Designing a three-helix minibinder against a 4VR domain protein from Lokiarchaeota

The target was a 4-vinyl reductase 4VR domain-containing protein from Candidatus Lokiarchaeota archaeon; the chain used may be only one domain of it. Every structure and every binding effect described here was computed, not measured in an experiment.

Target sequence: MKVFEIGSNVKVIGQTIMSIVDAMGAFKARAYEYLEENGIKDIKDDGWYSAQGFLNVLKKNYERTGDSSLKVIGMKVPEKAVLPPQIDDIVGVLNLLDKTYQMNHQGGNIGNYSFTKTGDRTGTMVCDNPYPCAFDQALIESFMNKFRERGALPSVKHAEGDCRMEGANSCTYNIKW

The starting design was a minibinder of 63 residues folded into three helices.

Starting design: QDLEDILDRFDRYVSVDLIKELVELIETTDNPEEREEAIKSLEEIAAYAKFFLKEIIEYLEEQ

In silico complex, binder last:
Amino acid sequence: MKVFEIGSNVKVIGQTIMSIVDAMGAFKARAYEYLEENGIKDIKDDGWYSAQGFLNVLKKNYERTGDSSLKVIGMKVPEKAVLPPQIDDIVGVLNLLDKTYQMNHQGGNIGNYSFTKTGDRTGTMVCDNPYPCAFDQALIESFMNKFRERGALPSVKHAEGDCRMEGANSCTYNIKW
Amino acid sequence: QDLEDILDRFDRYVSVDLIKELVELIETTDNPEEREEAIKSLEEIAAYAKFFLKEIIEYLEEQ
């Protein structure tokens, strides 16, 4: 899918928006300002809001600081996430990403996160969705860190080839744990 | 490679562009809570830098 662009009828849940506002830390006031410029205000966790409006906020942050804020946001969002109790390992959380992504959006095509385990401690993630690749890379790594074994540093590396920030429809990440 | 992974994480969490944004906020905000939060964010960046530099040193000493 083209980065930062989504169908006009697509909505995102307020809880997702609020987790990103919270991750912005000192820049929360700026986040609320950008959200209001896109018609998003009075956010309730169970409310539904313009997904294009939300992507415009992420795009404006990208235009201001490049990848920097997107990486920080992606890293911090999973630190406060509440995971289902049956999720207790890296493979479990990586398989959960798409299901959670689908549950947090409605009203049209949103693409997906497609995880494939390729070895005992290796896999790939294909991100075919409108979210920026620096956010996804940090998000995936941060979720893996919640379950990493001692002395094992998770690796999430953008594969050579197609990149959404360069006009492709998807990014592929090589994953090692 | 472990070193490349450590360096990639350093670059993500210790960003000069982010530091510049935090400094500008500290210098320009009239909101003391925003100023305090921005100072805490700089302290977090310093902690990340110390942690990842230590990881780099340990990797190199084990080679």
């Amino acid at each position: 899918m083209k980065v930062f662009e989504i169908g006009s009828n697509v909505k995102v849940i307020g809880q997702t928006i609020m987790s990103i506002v919270d991750a912005m830390g000192a820049f929360k006031a700026r986040a609320y300002e950008y959200l209001e410029e896109n018609g998003i205000k009075d956010i309730k966790d169970d409310g539904w809001y313009s997904a294009q409006g939300f992507l415009n906020v992420l795009k404006k942050n990208y235009e201001r600081t490049g990848d920097s804020s997107l990486k920080v946001i992606g890293m911090k969002v999973p630190e406060k996430a509440v995971l289902p109790p049956q999720i207790d390992d890296i493979v479990g959380v990586l398989n959960l990403l798409d299901k959670t992504y689908q549950m947090n959006h409605q009203g049209g095509n949103i693409g997906n996160y497609s995880f494939t385990k390729t070895g005992d401690r290796t896999g790939t993630m294909v991100c075919d969705n409108p979210y920026p690749c620096a956010f996804d890379q940090a998000l995936i790594e941060s979720f893996m860190n919640k379950f990493r074994e001692r002395g094992a540093l998770p690796s999430v590396k953008h594969a050579e080839g197609d990149c959404r920030m360069e006009g492709a429809n998807s990014c592929t990440y090589n994953i090692k744990w | 490679q472990d070193l490349e992974d450590i360096l990639d994480r350093f670059d993500r969490y210790v960003s000069v562009d982010l530091i510049k944004e935090l400094v500008e906020l500290i210098e320009t905000t009239d909101n003391p809570e925003e100023r305090e939060e921005a100072i805490k964010s700089l302290e977090e960046i310093a902690a990340y830098a110390k942690f990842f530099l230590k990881e780099i040193i340990e990797y190199l000493e084990e080679q």

In the starting model, helix 1 of the binder ran beside the target's Glu141 and the strand residues Ser155 and Lys157. Binder Glu4 and Asp5 formed salt bridges with target Lys157, Asp5 also hydrogen-bonded to Ser155, and Arg9 and Arg12 both paired with target Glu141. On helix 2, binder Leu22 and Leu25 covered target Phe27, while Glu21 formed salt bridges with target Arg30 and Arg64. Helix 3 contributed Glu37 against target Ala26, Glu44 in a salt bridge with Lys76, and Tyr48 against Met75. This design served as the first baseline.

1. The mutant R9L + S15N + E37Q changed three contact residues. Arg9, on helix 1, lay against target Glu141 and Leu153 and formed a salt bridge with Glu141; Ser15, in the loop after helix 1, hydrogen-bonded to target Ser68; Glu37, on helix 3, rested on target Ala26. Together the mutations were predicted to leave binding about unchanged, so the baseline stayed. Leu9 kept the contacts with Glu141 and Leu153 but not the salt bridge, Asn15 kept the hydrogen bond to Ser68, and Gln37 still rested on Ala26. Binder Arg12, Asp17 and Leu18 gained contacts with target Glu141, Ser68 and Val72 respectively, which may have offset the lost charge pair.

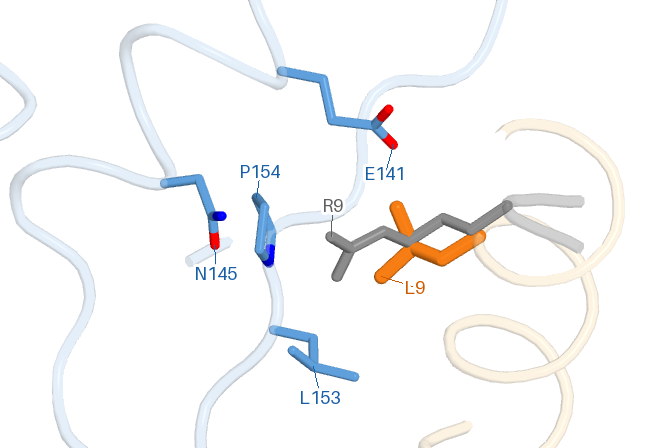
Close-up of R9L, with the old side chain in gray, the new one in orange and the target's Glu141, Asn145, Leu153 and Pro154 in blue. Dashes in these pictures mark polar contacts in a single prediction; only those that persist from model to model count as bonds in the text.

2. The mutant E34D shortened an acidic side chain on helix 3. Glu34 sat at the edge of the interface, only lightly in contact with target Ala26 and Ala29. The mutation was predicted to diminish binding, and the baseline was kept. The model gave no dependable placement for Asp34. Since the charge was unchanged and the original contacts were slight, the contacts do not explain the loss.

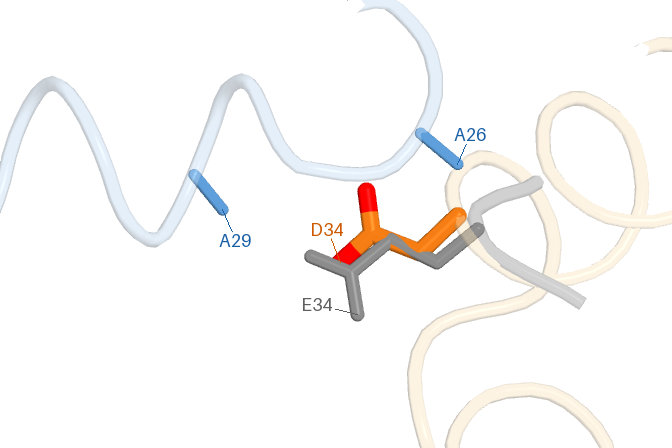
Close-up of E34D, with the target's Ala26 and Ala29 drawn.

3. The mutant L18Y placed an aromatic residue on helix 2. Leu18 had made only light contact with target Phe27, Ser68 and Val72. This mutation was predicted to boost binding, and L18Y was carried forward in the new baseline. Tyr18 settled firmly against Phe27 and Val72. The likely reason is size: the larger aromatic ring can cover more of this nonpolar patch than leucine did.

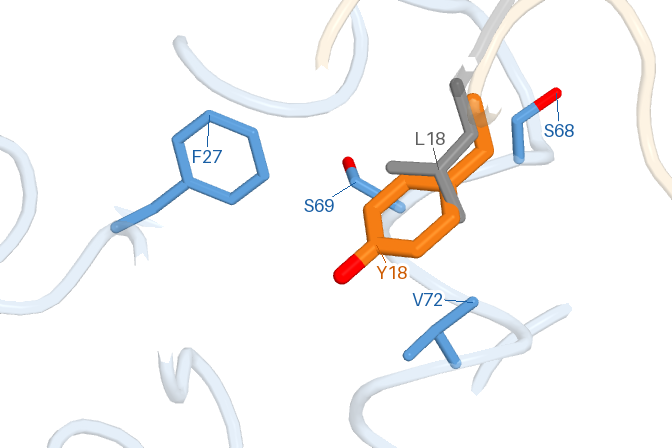
Close-up of L18Y, with the target's Phe27, Ser68, Ser69 and Val72 drawn.

4. The mutant E34F exchanged the acidic Glu34 of helix 3, which lightly touched target Ala26 and Ala29, for a large aromatic residue. It was predicted to diminish binding strongly, and the baseline did not change. No reliable position emerged for Phe34, so there are no new contacts to read. Phenylalanine is bulkier than glutamate and has no charge, and either difference may have been unwelcome here.

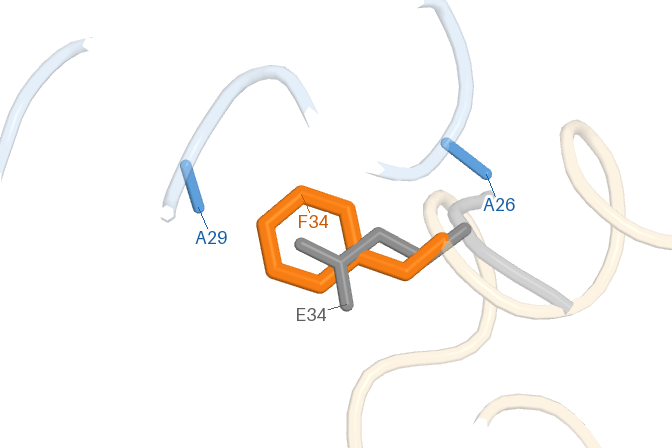
Close-up of E34F, with the target's Ala26 and Ala29 drawn.

5. The mutant R12A + D17Q + L25Y altered helices 1 and 2. Arg12 lay against target Lys71, Gln137 and Ala138 and formed a salt bridge with Glu141; Asp17 was lightly in contact with Thr65 and Ser68; Leu25 was tucked against Ala26 and Phe27. A large drop in binding was predicted, and the baseline stayed. None of the three new residues could be placed with confidence. Alanine cannot replace arginine's charge opposite Glu141, which probably contributed, but the mutant does not separate the three effects.

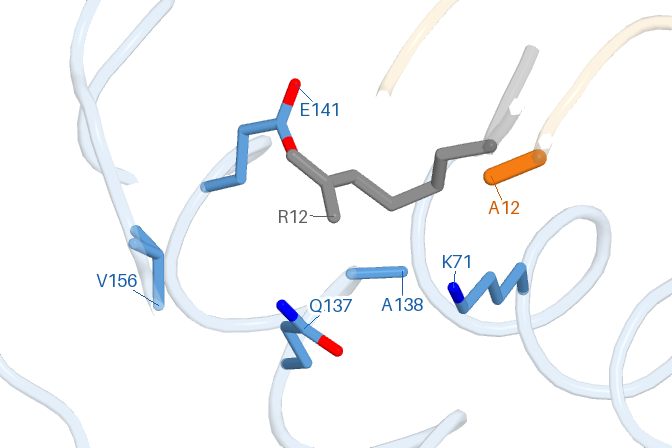
Close-up of R12A, with the target's Lys71, Gln137, Ala138, Glu141 and Val156 drawn.

6. The mutant E37Q + S41E + E55K changed three positions along helix 3. Glu37 rested on target Gly25 and Ala26, Ser41 had no lasting contact with the target, and Glu55 was only lightly in contact with Leu153. The combination was predicted to boost binding, and all three mutations joined L18Y in the baseline. Gln37 kept its predecessor's contacts. Glu41 hydrogen-bonded through its side chain to the backbone of target Ala26 and formed a salt bridge with Lys76. Lys55 lightly touched Gly151, and binder Phe52 now lay against Leu153. The new pairing of opposite charges at Lys76 is a plausible contributor, though the gain belongs to the set.

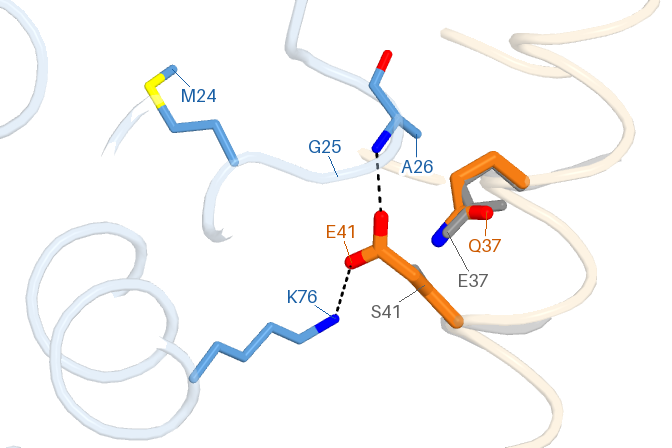
Close-up of E37Q and S41E, with the target's Met24, Gly25, Ala26 and Lys76 drawn.

7. The mutant Y18L + Q37E + K55E restored the starting residues at three positions while leaving Glu41 in place. Tyr18 lay against target Phe27 and Val72, Gln37 against Gly25 and Ala26, and Lys55 lightly touched Gly151. Binding was predicted to diminish greatly, so the baseline was retained. Leu18 kept only slight contact with Phe27 and Val72, Glu37 held the same contacts as Gln37, and Glu55 had no steady partner. Elsewhere, binder Arg9 lost a hydrogen bond to Asn145, Arg12 its contact with Ala138, and Phe52 its contact with Leu153. The smaller side chain at position 18 probably accounts for some of the loss, but the shares cannot be separated.

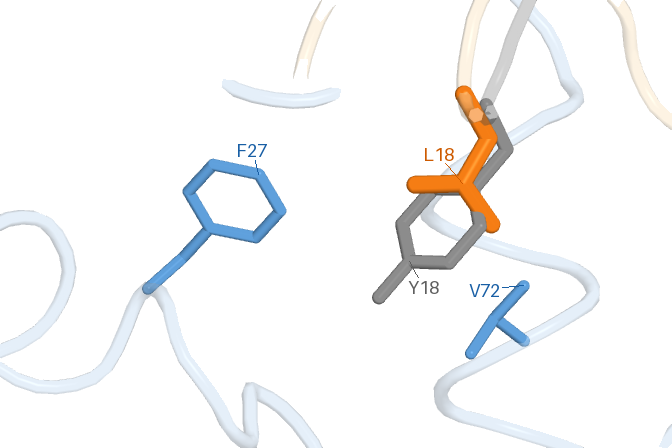
Close-up of Y18L, with the target's Phe27 and Val72 drawn.

8. The mutant E34L put a nonpolar, uncharged side chain at the helix 3 position where Glu34 lightly touched target Ala26 and Ala29. The prediction was a severe loss of binding, and the baseline stood. Leu34 did lie against Ala26, more firmly than glutamate had, while neighboring Gln37 lost its contact with Gly25. That exchange looks too small to explain so large an effect.

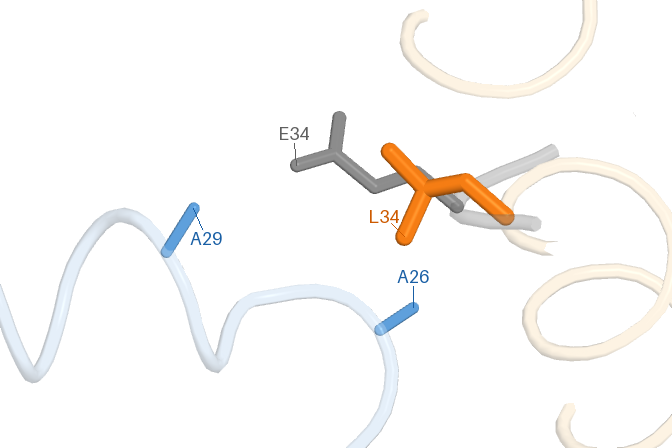
Close-up of E34L, with the target's Ala26 and Ala29 drawn.

9. The mutant L25P introduced proline into helix 2. Leu25 was nestled against target Ala26 and Phe27. The mutation was predicted to diminish binding drastically, leaving the baseline as it was. Pro25 had no trustworthy placement. Proline fits poorly within a helix, so the likely cause is disturbance of helix 2, which also carries Tyr18, Glu21 and Leu22.

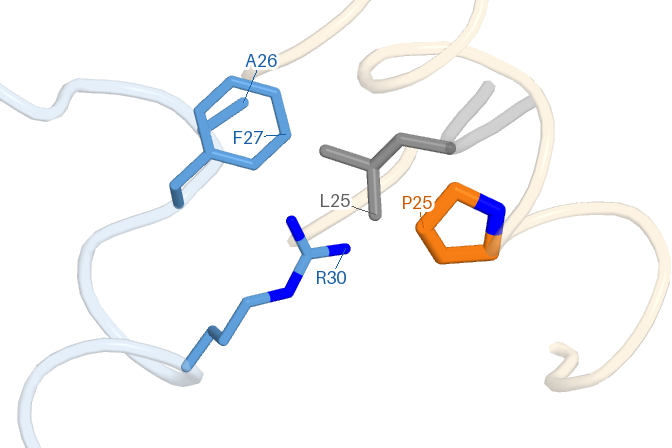
Close-up of L25P, with the target's Ala26, Phe27 and Arg30 drawn.

10. The mutant E34W tested the largest aromatic side chain in place of Glu34, again a residue with only slight contact with target Ala26 and Ala29. It was predicted to diminish binding by a wide margin, and the baseline remained. Trp34 lay against Ala29, but binder Arg12, on helix 1, lost its contact with Ala138. Tryptophan's bulk may have shifted the binder slightly, although the contacts alone do not prove it.

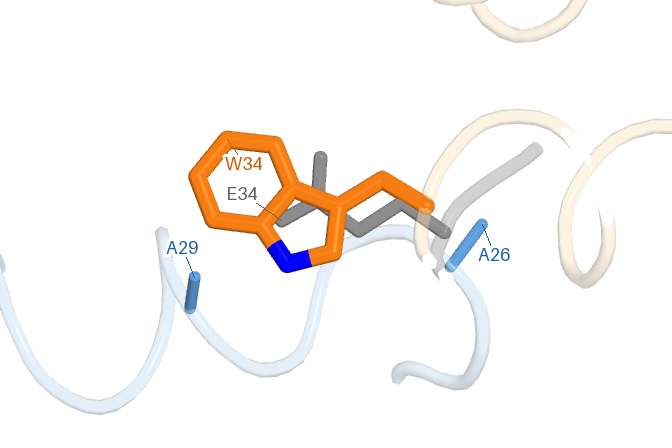
Close-up of E34W, with the target's Ala26 and Ala29 drawn.

11. The mutant R12N + E34F + Y48K changed helices 1 and 3. Arg12 lay against target Lys71, Gln137, Ala138 and Glu141, with a salt bridge to Glu141; Glu34 lightly touched Ala26 and Ala29; Tyr48 lightly touched Glu79. The set was predicted to diminish binding, and the baseline was not replaced. Asn12 retained only faint contact with Lys71 and Glu141, Phe34 lay against Ala29, and Lys48 found no steady partner. Asparagine is shorter than arginine and uncharged, which fits the thinner contacts at position 12, but the loss cannot be assigned to one mutation.

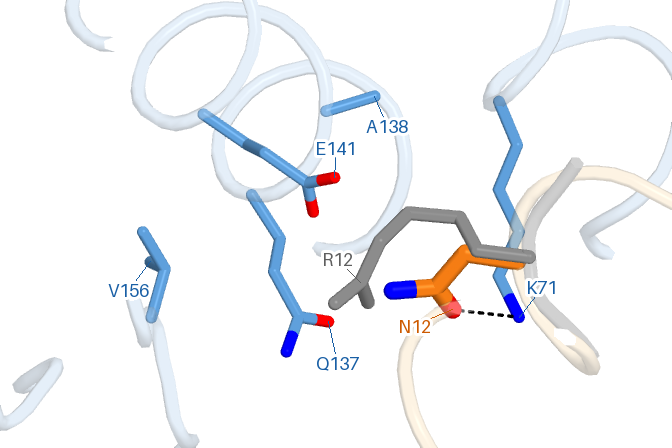
Close-up of R12N, with the target's Lys71, Gln137, Ala138, Glu141 and Val156 drawn.

12. The mutant R12Y + E21I + A38W touched all three helices. Arg12 had the same broad contacts and salt bridge with target Glu141 as before; Glu21 lay against Phe27 and Thr65 and formed salt bridges with Arg30 and Arg64; Ala38 lightly touched Ala26. A large decrease in binding was predicted, and the baseline held. None of the new side chains was placed confidently. Tyrosine and isoleucine cannot form the salt bridges made by the residues they replaced, a probable part of the problem, with A38W not separable from it.

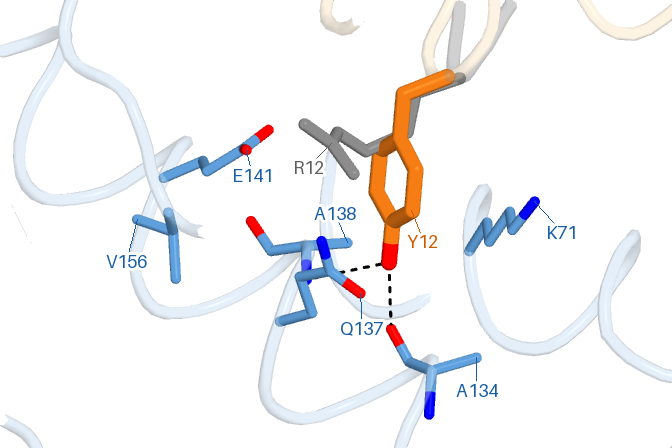
Close-up of R12Y, with the target's Lys71, Ala134, Gln137, Ala138, Glu141 and Val156 drawn.

13. The mutant R12K + Y18E + E34I kept a positive charge at position 12 but changed the character of the other two sites. Arg12 contacted Lys71, Gln137, Ala138 and Glu141 of the target, Tyr18 covered Phe27 and Val72, and Glu34 lightly touched Ala26 and Ala29. This set, too, was predicted to diminish binding heavily, and the baseline survived. No new side chain had a dependable position. Glu18 would bring a charge to a nonpolar patch, a likely handicap, but the mutant cannot show how lysine would fare alone.

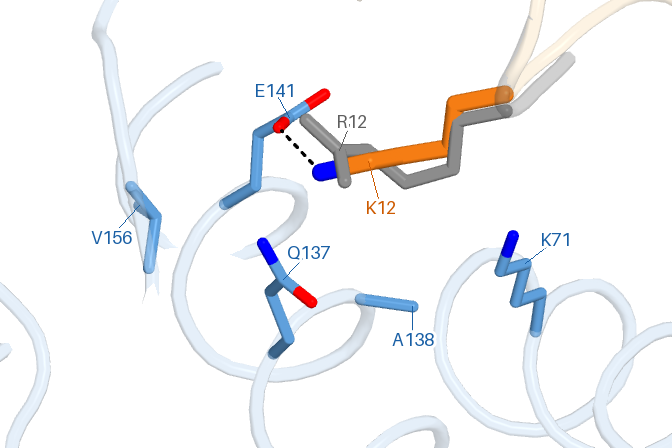
Close-up of R12K, with the target's Lys71, Gln137, Ala138, Glu141 and Val156 drawn.

14. The mutant R9Q replaced a charged side chain on helix 1 with a neutral polar one. Arg9 lay against target Glu141 and Leu153, formed a salt bridge with Glu141, and hydrogen-bonded to Asn145 and to the backbone of Pro154. The mutation was predicted to boost binding, and R9Q entered the baseline. Gln9 kept every one of those contacts except the salt bridge. Its polar side chain evidently suits the hydrogen bonds, but the contacts do not show why losing the charge pair should help.

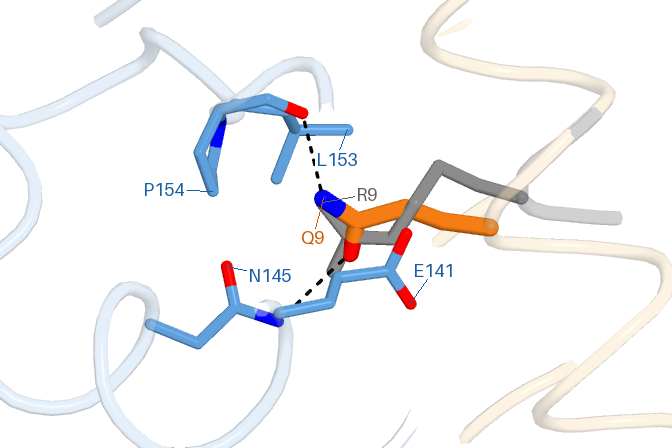
Close-up of R9Q, with the target's Glu141, Asn145, Leu153 and Pro154 drawn.

15. The mutant E41D shortened the acidic side chain on helix 3 that hydrogen-bonded to the backbone of target Ala26 and formed a salt bridge with Lys76. It was predicted to diminish binding, and the baseline stayed. Asp41 kept the hydrogen bond but lost the salt bridge. Binder Glu44 paired with Lys76 instead, while coming close to the like charge of target Glu79. Aspartate's shorter reach probably cost the original pairing, and the substitute appears less favorable.

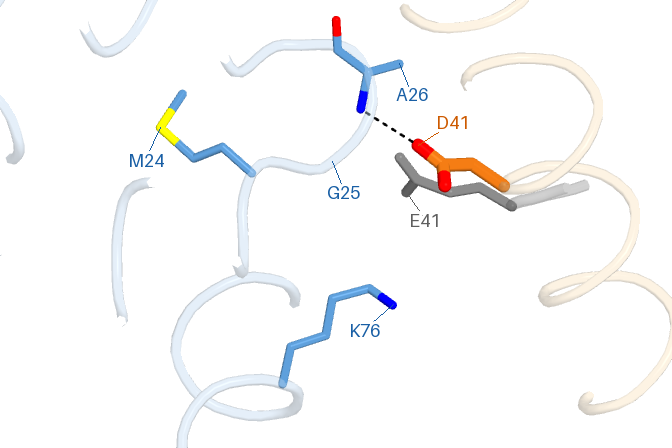
Close-up of E41D, with the target's Met24, Gly25, Ala26 and Lys76 drawn.

16. The mutant K55L made a position near the end of helix 3 nonpolar. Lys55 hydrogen-bonded through its side chain to the backbone of target Gly151 and lay against Leu153. Binding was predicted to be essentially unaltered, and the baseline was kept. Leu55 preserved the contact with Leu153 but not the hydrogen bond. Binder Gln1 gained a hydrogen bond to the backbone of Ala152, whereas Ser15 lost its bond to Ser68 and Phe51 its contact with Leu153. Leucine's nonpolar contact may roughly compensate for the lost polar one.

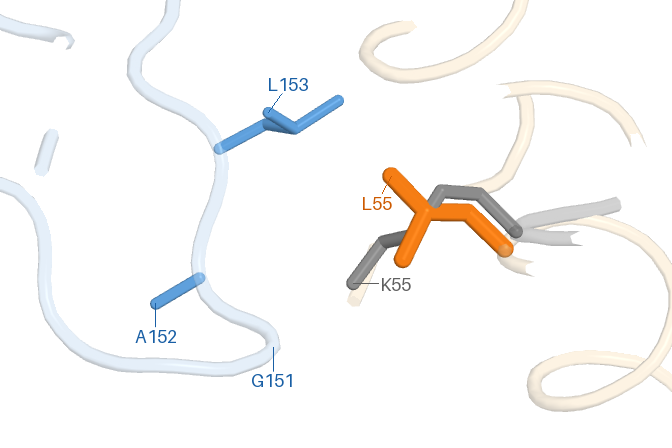
Close-up of K55L, with the target's Gly151, Ala152 and Leu153 drawn.

The overall best was the R9Q mutant, which carried L18Y + E37Q + S41E + E55K + R9Q relative to the start. It was predicted to bind far better than the starting design, with a confidently modelled interface.

Final design: QDLEDILDQFDRYVSVDYIKELVELIETTDNPEEREQAIKELEEIAAYAKFFLKKIIEYLEEQ

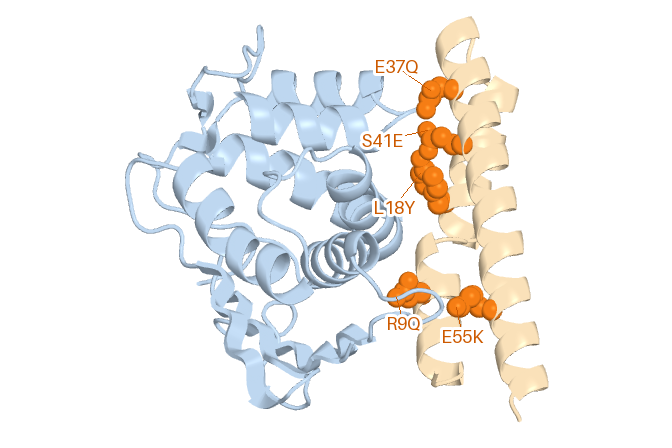
The whole final complex, with the target in pale blue, the binder in pale orange and the side chains that differ from the start as orange spheres.

What this target wants from a binder

The predictions favor a nonpolar surface on helix 2 facing target Phe27 and Val72. Tyrosine at position 18 was better than leucine when tested alone, and Leu22 and Leu25 complete the patch. Proline at 25 should be avoided; tyrosine there was tried only within a losing set.

Around that patch, charges should oppose those of the target. Glu21 faces Arg30 and Arg64, Glu4 and Asp5 face Lys157, and Glu41 faces Lys76. At 41, glutamate was favored over the shorter aspartate. Arg12 is best kept opposite Glu141: alanine, asparagine, tyrosine and lysine all appeared in losing sets, though never alone. At position 9, by contrast, neutral glutamine was favored over arginine, so an additional charge pair is not always an advantage.

Glu34 is best left alone. Aspartate, phenylalanine, leucine and tryptophan each weakened predicted binding on their own, for reasons the contacts leave unclear. Position 55 looks more tolerant, with lysine and leucine nearly equal, and the separate value of glutamine at 37 remains unresolved.